The target is an Hpt domain protein from Marinomonas.

Target sequence: MSDQTTNKPDSSLIDSTHLTALLQIIGADALNAIKETYIRDVQDKLPELLKHATTDNFTLINELSHSLKSASANMGLTILSKRYAYIEHASENKQHERLLEEVRSLQTLQDNSLTALEDLFSEFKS

Starting minibinder: SEEEYKRYLKSAAELMLMHVRKLKERGEMNGKVGKYVARLKKAIKDVDSPELKRLIKKVEDAYNA

Folding the sequences together gives this model.
């Protein structure tokens, strides 16, 4: 049993009905490629968000969070998308301390969300 | 429902557009896929569900070719 994270994905972090509908529309190969692009993108951008939250670059925080909010919602990760929406709103109001706190806490939610996403995709292979 | 399907179809198209844009950004774009970018953008903006369905199929076929 792994001791880094639970081996029980939190299925409340992903909308399986949404992803199943996408599978019917896009097909497995293309949807998997999109999922891998999404995962790389959010993992690349979290350090950028932290950098910009540290340096008060509210414009870049706003642009990154807006993009990630939309992509996360479209992947069925509604909880993660709502967190990016909150960050987007806070950046518009230039809330430095709030933004830094929220971005620092985001890594755990993102990791758990991506785990739930990967687990759901493994079920598609069944 | 028809409205649910249209919502899912728009999400699928937006994800495909995000995907193709990121591949282009990284120099990894499949040339067969890249030619549909402008049509996807227009179909999403116009909420043109028949065109979105057609374009999604064409992009999927390009992945499988």
């Amino acid at each position: 049993m792994s001791d880094q994270t639970t081996n029980k994905p939190d299925s409340s972090l992903i909308d399986s009905t949404h992803l199943t509908a996408l599978l019917q529309i896009i097909g497995a190969d293309a949807l998997n490629a999109i999922k891998e692009t999404y995962i790389r993108d959010v993992q690349d951008k979290l350090p950028e968000l932290l950098k910009h939250a540290t340096t008060d670059n509210f414009t870049l925080i706003n642009e990154l969070s807006h993009s990630l909010k939309s992509a996360s919602a479209n992947m069925g990760l509604t909880i993660l998308s709502k967190r990016y929406a909150y960050i987007e709103h806070a950046s518009e109001n230039k809330q430095h301390e709030r933004l830094l706190e929220e971005v620092r806490s985001l890594q755990t939610l993102q990791d758990n969300s991506l785990t739930a996403l990967e687990d759901l995709f493994s079920e598609f292979k069944s | 429902s028809e409205e649910e399907y249209k919502r899912y179809l728009k999400s699928a198209a937006e994800l495909m557009l995000m995907h193709v844009r990121k591949l282009k950004e990284r120099g990894e774009m499949n040339g067969k896929v890249g030619k549909y970018v402008a049509r996807l953008k227009k179909a999403i903006k116009d909420v043109d569900s028949p065109e979105l369905k057609r374009l999604i199929k064409k992009v999927e076929d390009a992945y499988n070719a």

All structures and binding effects described here are computational predictions; none of these binders was made or assayed.

## Design 1: R26Q

The replacement R26Q left computed binding essentially unchanged. The binder's arginine, on its first helix, had formed a salt bridge with target D44 while lying against the like-charged target R40. Glutamine only grazed R40, so losing an attraction and a repulsion together may have evened out. The starting design was retained.

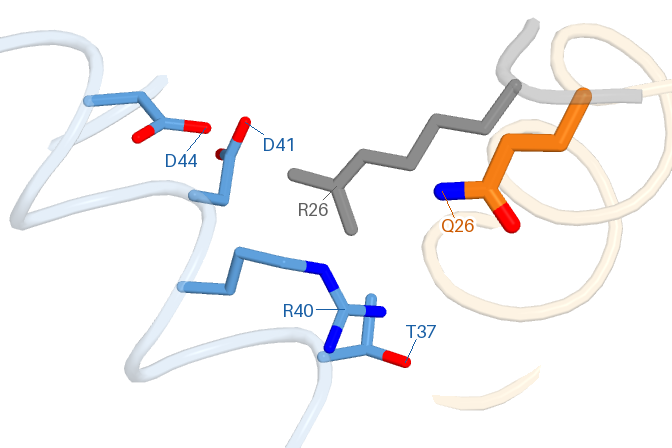
R26Q beside target T37, R40, D41 and D44, with the old side chain in gray, the new one in orange and target residues in blue. These views use one predicted model apiece and draw its polar contacts as dashes; the text counts only contacts that most of the models share.

## Design 2: Y8H

Y8H, earlier in the same helix, was predicted to be tolerated, with no clear gain. Histidine kept the tyrosine's contacts with target H18 and A21 and added a hydrogen bond to H18. An exposed hydrogen bond often earns little because water competes for both partners, which may have applied here. The replacement was not kept.

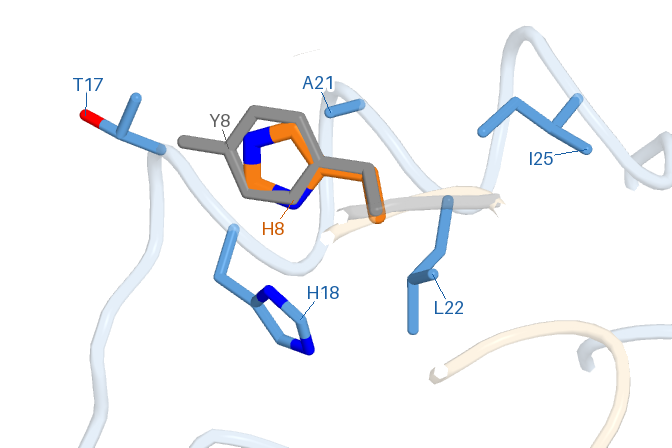
Y8H with target H18, A21, L22 and I25.

## Design 3: H19L/R26K

With H19L/R26K, computed binding went up. Leucine gave up the histidine's hydrogen bond to target T37 but still rested against target A33 and I34, a nonpolar patch that plausibly suited it better. K26 made no persistent contact, losing both the D44 salt bridge and the close approach to R40. Nearby, binder M16 reached target I34 and binder M18 reached target T37. Neither replacement could be credited alone, and both were carried forward in the best design so far.

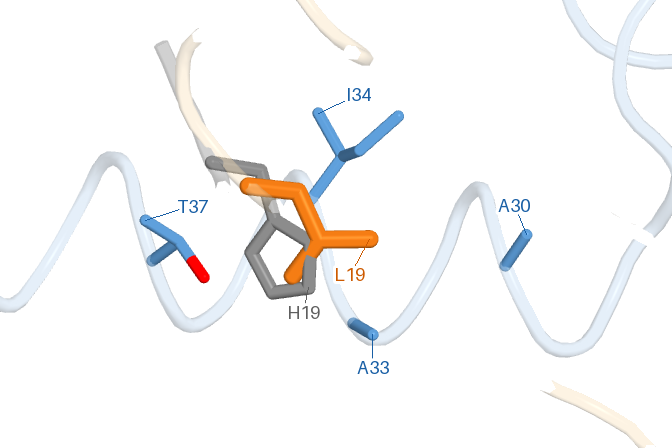
H19L with target A30, A33, I34 and T37.

## Design 4: K22R

Computed binding hardly moved with K22R. In the best design so far, this first-helix lysine lay against target T37 and paired with target D44. Arginine did the same and also touched target R40, so any benefit from the extra contact may have been offset by charge repulsion. Lysine stayed.

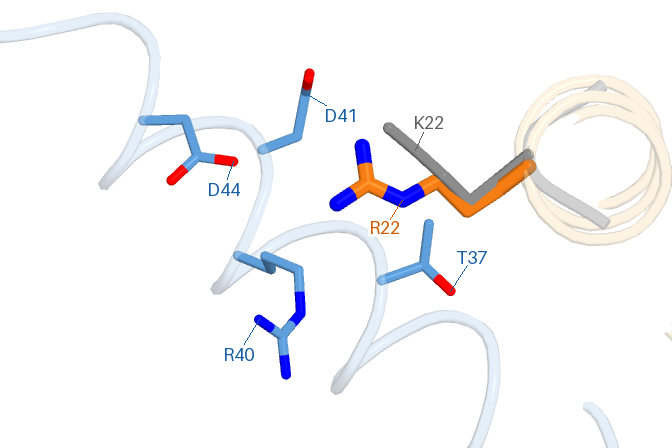
K22R among target T37, R40, D41 and D44.

## Design 5: Y8L

Y8L was predicted to be advantageous. Where tyrosine had met target H18 and A21, leucine settled against A21, L22 and I25. A branched aliphatic side chain probably fitted this hydrophobic patch better than either ring had. The gain came even though binder Y5 lost target I25 and binder M16 lost target I34. Y8L joined H19L/R26K in the best design so far.

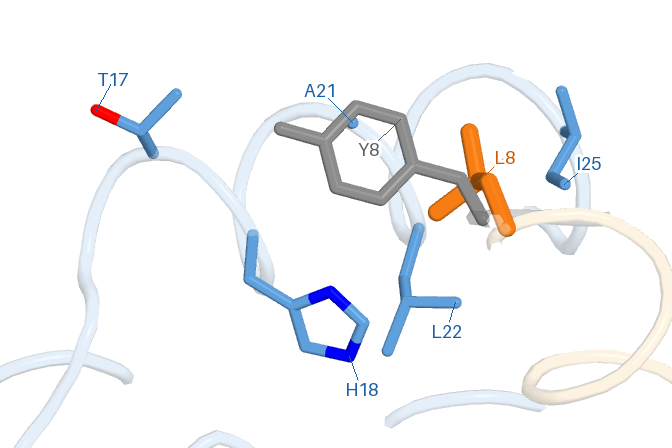
Y8L against target H18, A21, L22 and I25.

## Design 6: A12D

A12D sent computed binding sharply down. The alanine, one helical turn beyond binder L8, had nestled against target I25 and I26. With aspartate, the complex could not be modelled reliably, leaving no new contacts to inspect. The likely difficulty was forcing a larger, charged group into a tight nonpolar space.

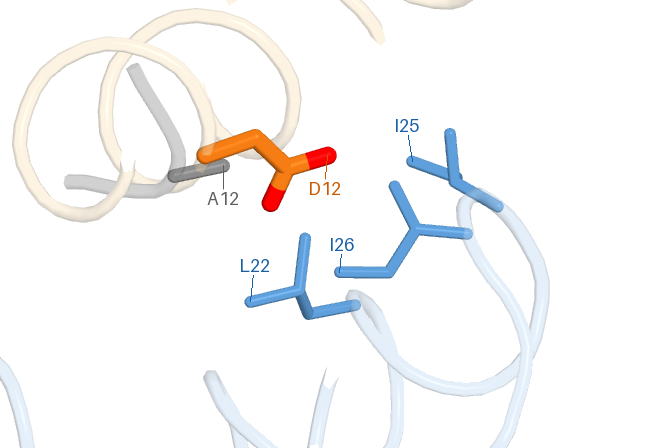
A12D near target L22, I25 and I26.

## Design 7: A12W/L19W

The pair A12W/L19W was predicted to be severely damaging. W12 reached target L22, I26 and I34, while W19 kept I34 and exchanged A33 for T37. Meanwhile binder M16, M18 and Y63 lost their contacts with target I26, I34 and D29, respectively. The bulky rings may have propped the surfaces apart, though their separate effects were unknown. Both were discarded.

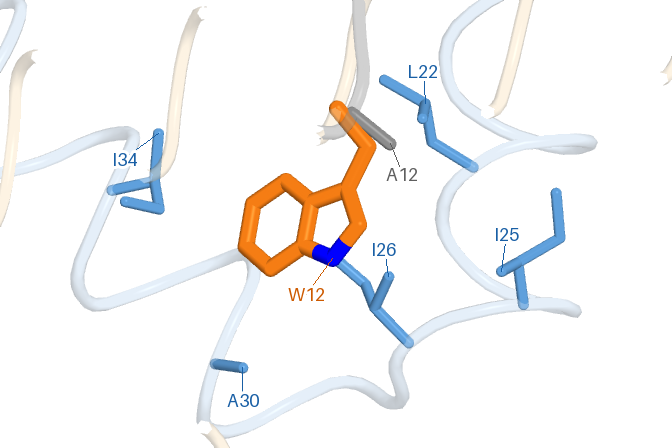
A12W with target L22, I25, I26, A30 and I34.

## Design 8: A12K

Computed binding fell steeply with A12K. As with aspartate, no reliable bound arrangement emerged to replace the alanine's fit against target I25 and I26. Taken together, the variants at this position suggested a need for something small and uncharged, and alanine remained.

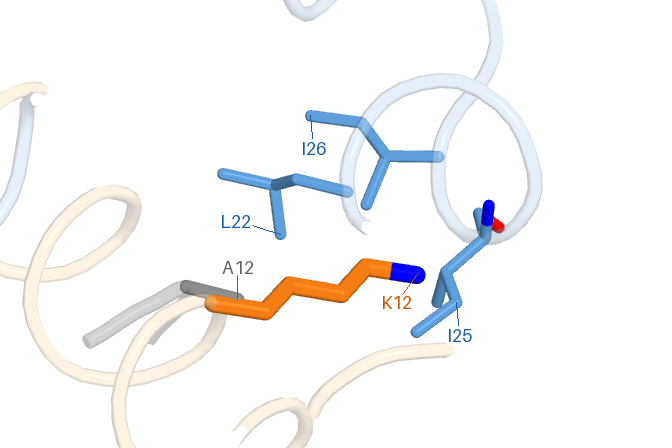
A12K near target L22, I25 and I26.

## Design 9: L19K/K26L

L19K/K26L lowered computed binding. K19 touched target T37 but abandoned A33 and I34, and L26 only skimmed target R40 and D44. Binder K22 gained a salt bridge to D44, while binder A12 and M16 lost target I25 and I26, respectively. Withdrawing leucine from its nonpolar patch was a plausible cause, although the pairing prevented a firm assignment. Neither replacement was kept.

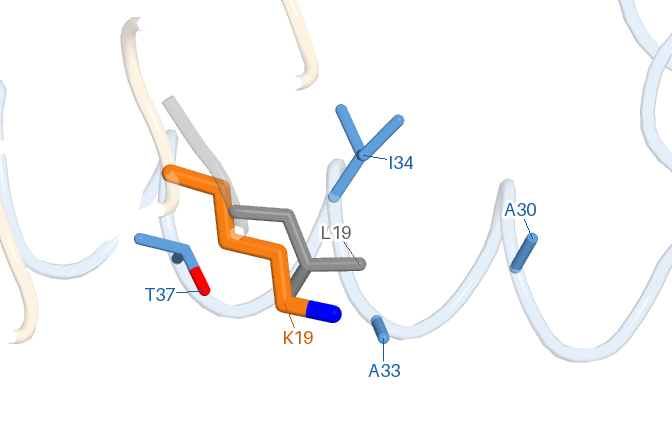
L19K beside target A30, A33, I34 and T37.

## Design 10: Y63L

On the binder's third helix, Y63L was predicted to be damaging. The tyrosine had covered target D29, A30 and A33, whereas leucine made no lasting contact. New contacts on the first helix did not compensate. The ring's reach appeared to be what let this position join the interface, and tyrosine was retained.

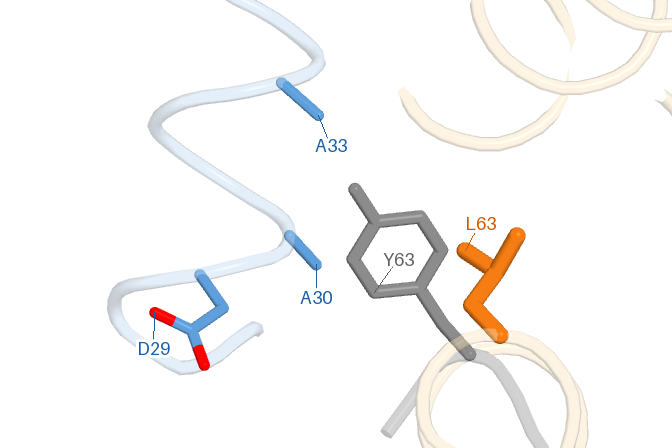
Y63L opposite target D29, A30 and A33.

## Design 11: I56L

Computed binding went down with I56L, also on the third helix. Isoleucine had rested against target I26; leucine merely brushed I25. Target I25 also lost binder A12 and gained binder L9. Since the side chains are isomers, the position of the branch probably mattered more than hydrophobicity. Isoleucine stayed.

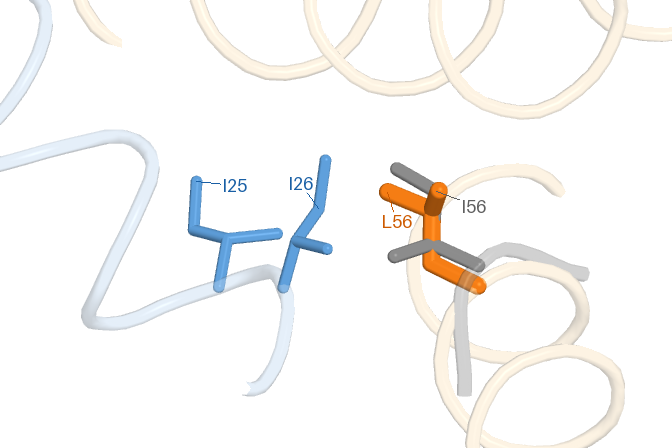
I56L near target I25 and I26.

## Design 12: L9R

L9R was predicted to be highly damaging. This first-helix leucine had made only glancing contact with target I25. With arginine the binder adopted a different pose, placing R9 against target D29. A long, charged side chain may have been incompatible with the original arrangement beside I25, despite how little the leucine touched. The replacement was dropped.

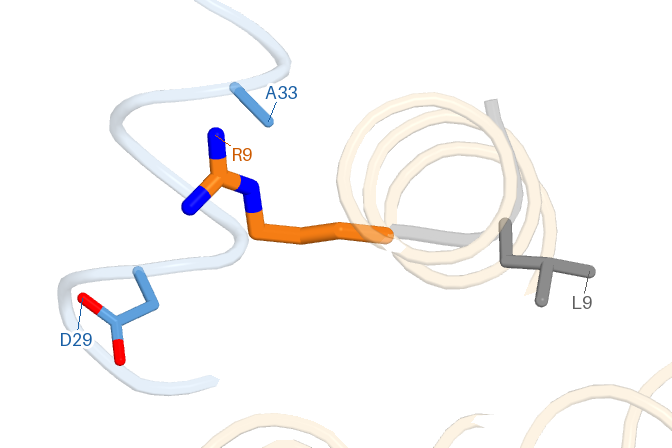
L9R with target D29 and A33, the old binder superimposed on the new pose.

## Design 13: L19Y

A large drop in computed binding followed L19Y. Tyrosine preserved the leucine's contacts with target A33 and I34 and added T37. However, neighboring binder M18 lost both I34 and T37, and binder A12 lost target I25. The large ring seemed to gain contact at its neighbors' expense, consistent with the earlier design containing W19. Leucine remained.

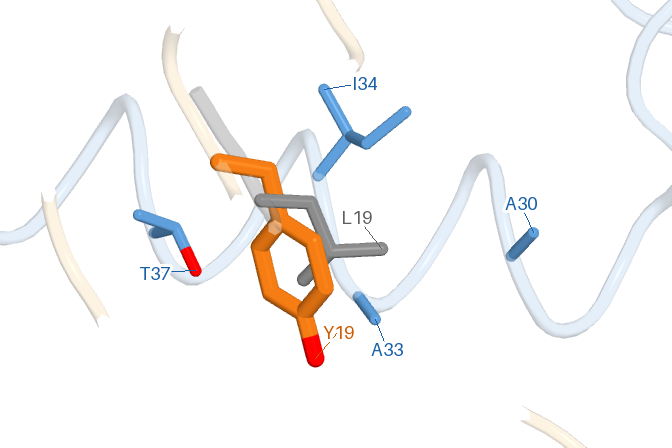
L19Y against target A30, A33, I34 and T37.

## Design 14: L15M

L15M brought computed binding down. The leucine sat midway along the first helix, against target I34, N74 and M75. Methionine kept these and extended to target L22, but binder S11 no longer rested against N74, nor binder A12 against target I25. The longer, more flexible side chain may have disturbed the surrounding fit, and it was not adopted.

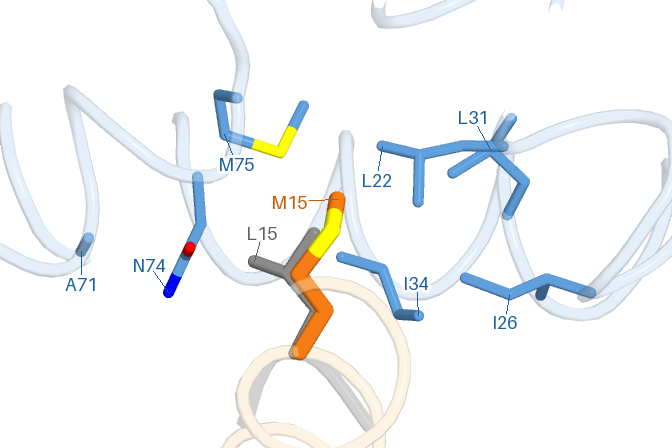
L15M among target L22, I34, N74 and M75.

## Design 15: E14L/L15W

The prediction for E14L/L15W was strongly damaging. L14 lost the glutamate's hydrogen bond to target N74 and found no steady partner. W15 kept the leucine's contacts, added target Y38 and A71, and hydrogen-bonded to the N74 backbone. The binder shifted, however, pulling its A12 away from target I25 and I26. Crowding, the lost hydrogen bond or both could have been responsible, and the pair was set aside.

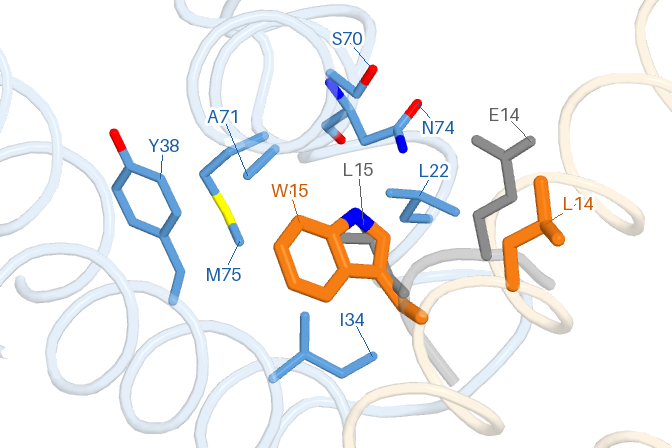
L15W and E14L with target I34, Y38, A71, N74 and M75.

## Design 16: L15N

Computed binding rose with L15N. Asparagine gave up target M75, stayed against I34 and N74, and hydrogen-bonded to the N74 backbone. The pose shifted: binder S11 gained a hydrogen bond to target H18, binder L9 met target I25, and binder L8 moved from target L22 and I25 to H18. A compact amide may have supplied the backbone bond without tryptophan's bulk. L15N was added to the best design so far.

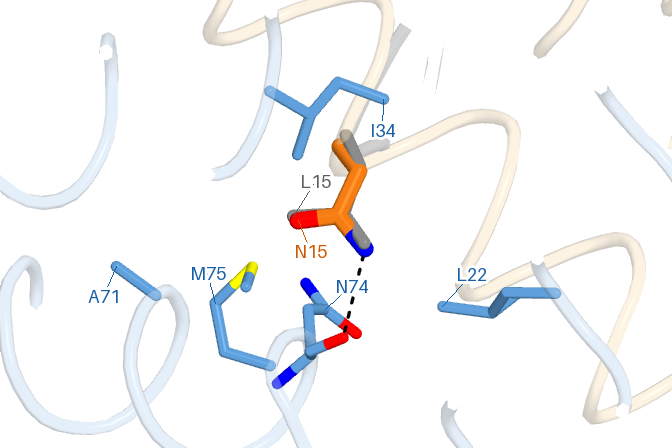
L15N among target I34, A71, N74 and M75.

## Design 17: K22G/K26W

K22G/K26W was predicted to be tolerated, leaving binding about level. Glycine surrendered the lysine's salt bridges to target D41 and D44 and scarcely reached T37. W26 lay against target T37 and R40 and hydrogen-bonded to D44, replacing a lysine that had paired with D44 close to the like-charged R40. The ring may have made up for the missing side chain a turn away. Both lysines were retained.

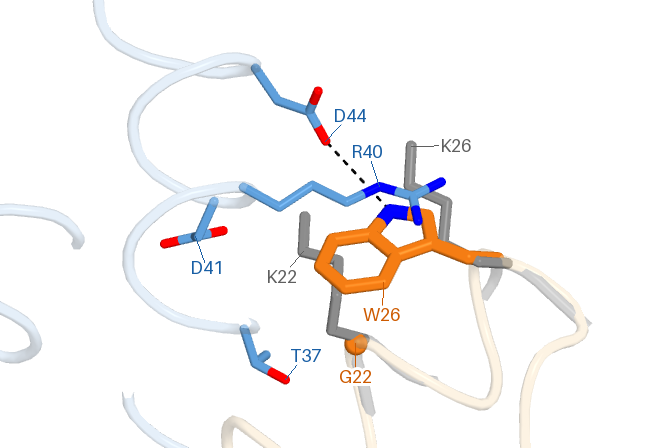
K26W and K22G with target T37, R40, D41 and D44.

## Design 18: N15L/Y36F

N15L/Y36F made no appreciable difference to computed binding. The restored leucine regained target M75 and lost the bond to the N74 backbone, while binder S11 lost its hydrogen bonds to target H18 and that same backbone. On the second helix, F36 touched target D29 and A30 just as tyrosine had. Either phenylalanine offset a loss or asparagine's advantage was modest; the contacts did not settle which. The pair was not kept.

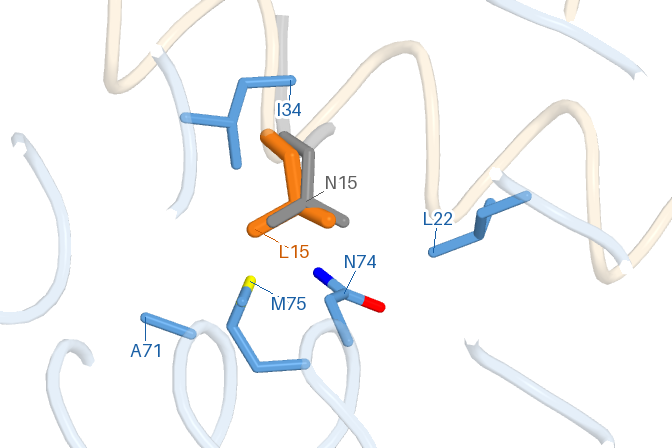
N15L among target I34, A71, N74 and M75.

## The best design and what the target favors

The best design overall was design 16, carrying Y8L/L15N/H19L/R26K. Its computed binding was far above that of the starting design, and its interface was predicted with confidence.

Final sequence: SEEEYKRLLKSAAENMLMLVRKLKEKGEMNGKVGKYVARLKKAIKDVDSPELKRLIKKVEDAYNA

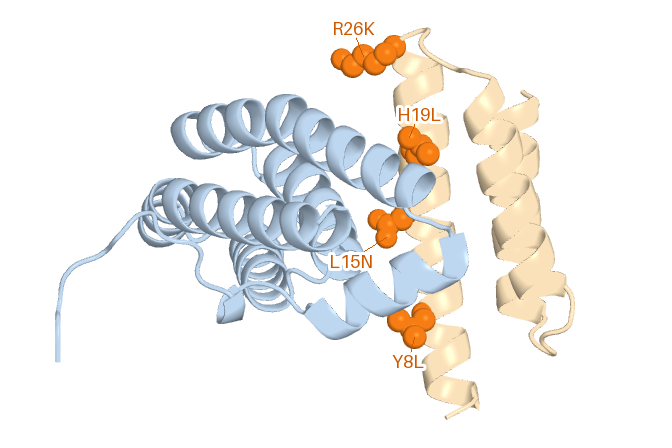
The whole final complex, with the target in pale blue, the binder in pale orange and side chains that differ from the start as orange spheres.

The predictions favored a first helix that met the target's nonpolar surface with small or medium side chains: leucine at binder position 8 near target A21, leucine at 9 against I25, and leucine at 19 over A33 and I34, with M18 alongside on target T37 and Y38. Alanine was preferred at binder position 12, as were I56 and Y63 on the third helix, although these were judged before the pose shifted and were not among the final contacts.

Around target N74, the models favored compact hydrogen-bonding groups, with binder S11, E14 and N15 all engaging it, though leucine remained workable at 15 alongside F36. The charged end was more forgiving. Binder K22 paired with target D41 and D44, binder K26 with D44, and binder E28 with target R40, yet several alternatives at 22 and 26 were predicted to be tolerated.

The predictions argued against charge at binder position 12, arginine at 9, a large ring at 19 and methionine at 15, and, less certainly, against lysine at 19 or tryptophan at 12 or 15. Larger side chains often touched more of this target while computed binding fell, so the favored ones were those that fitted without displacing their neighbors.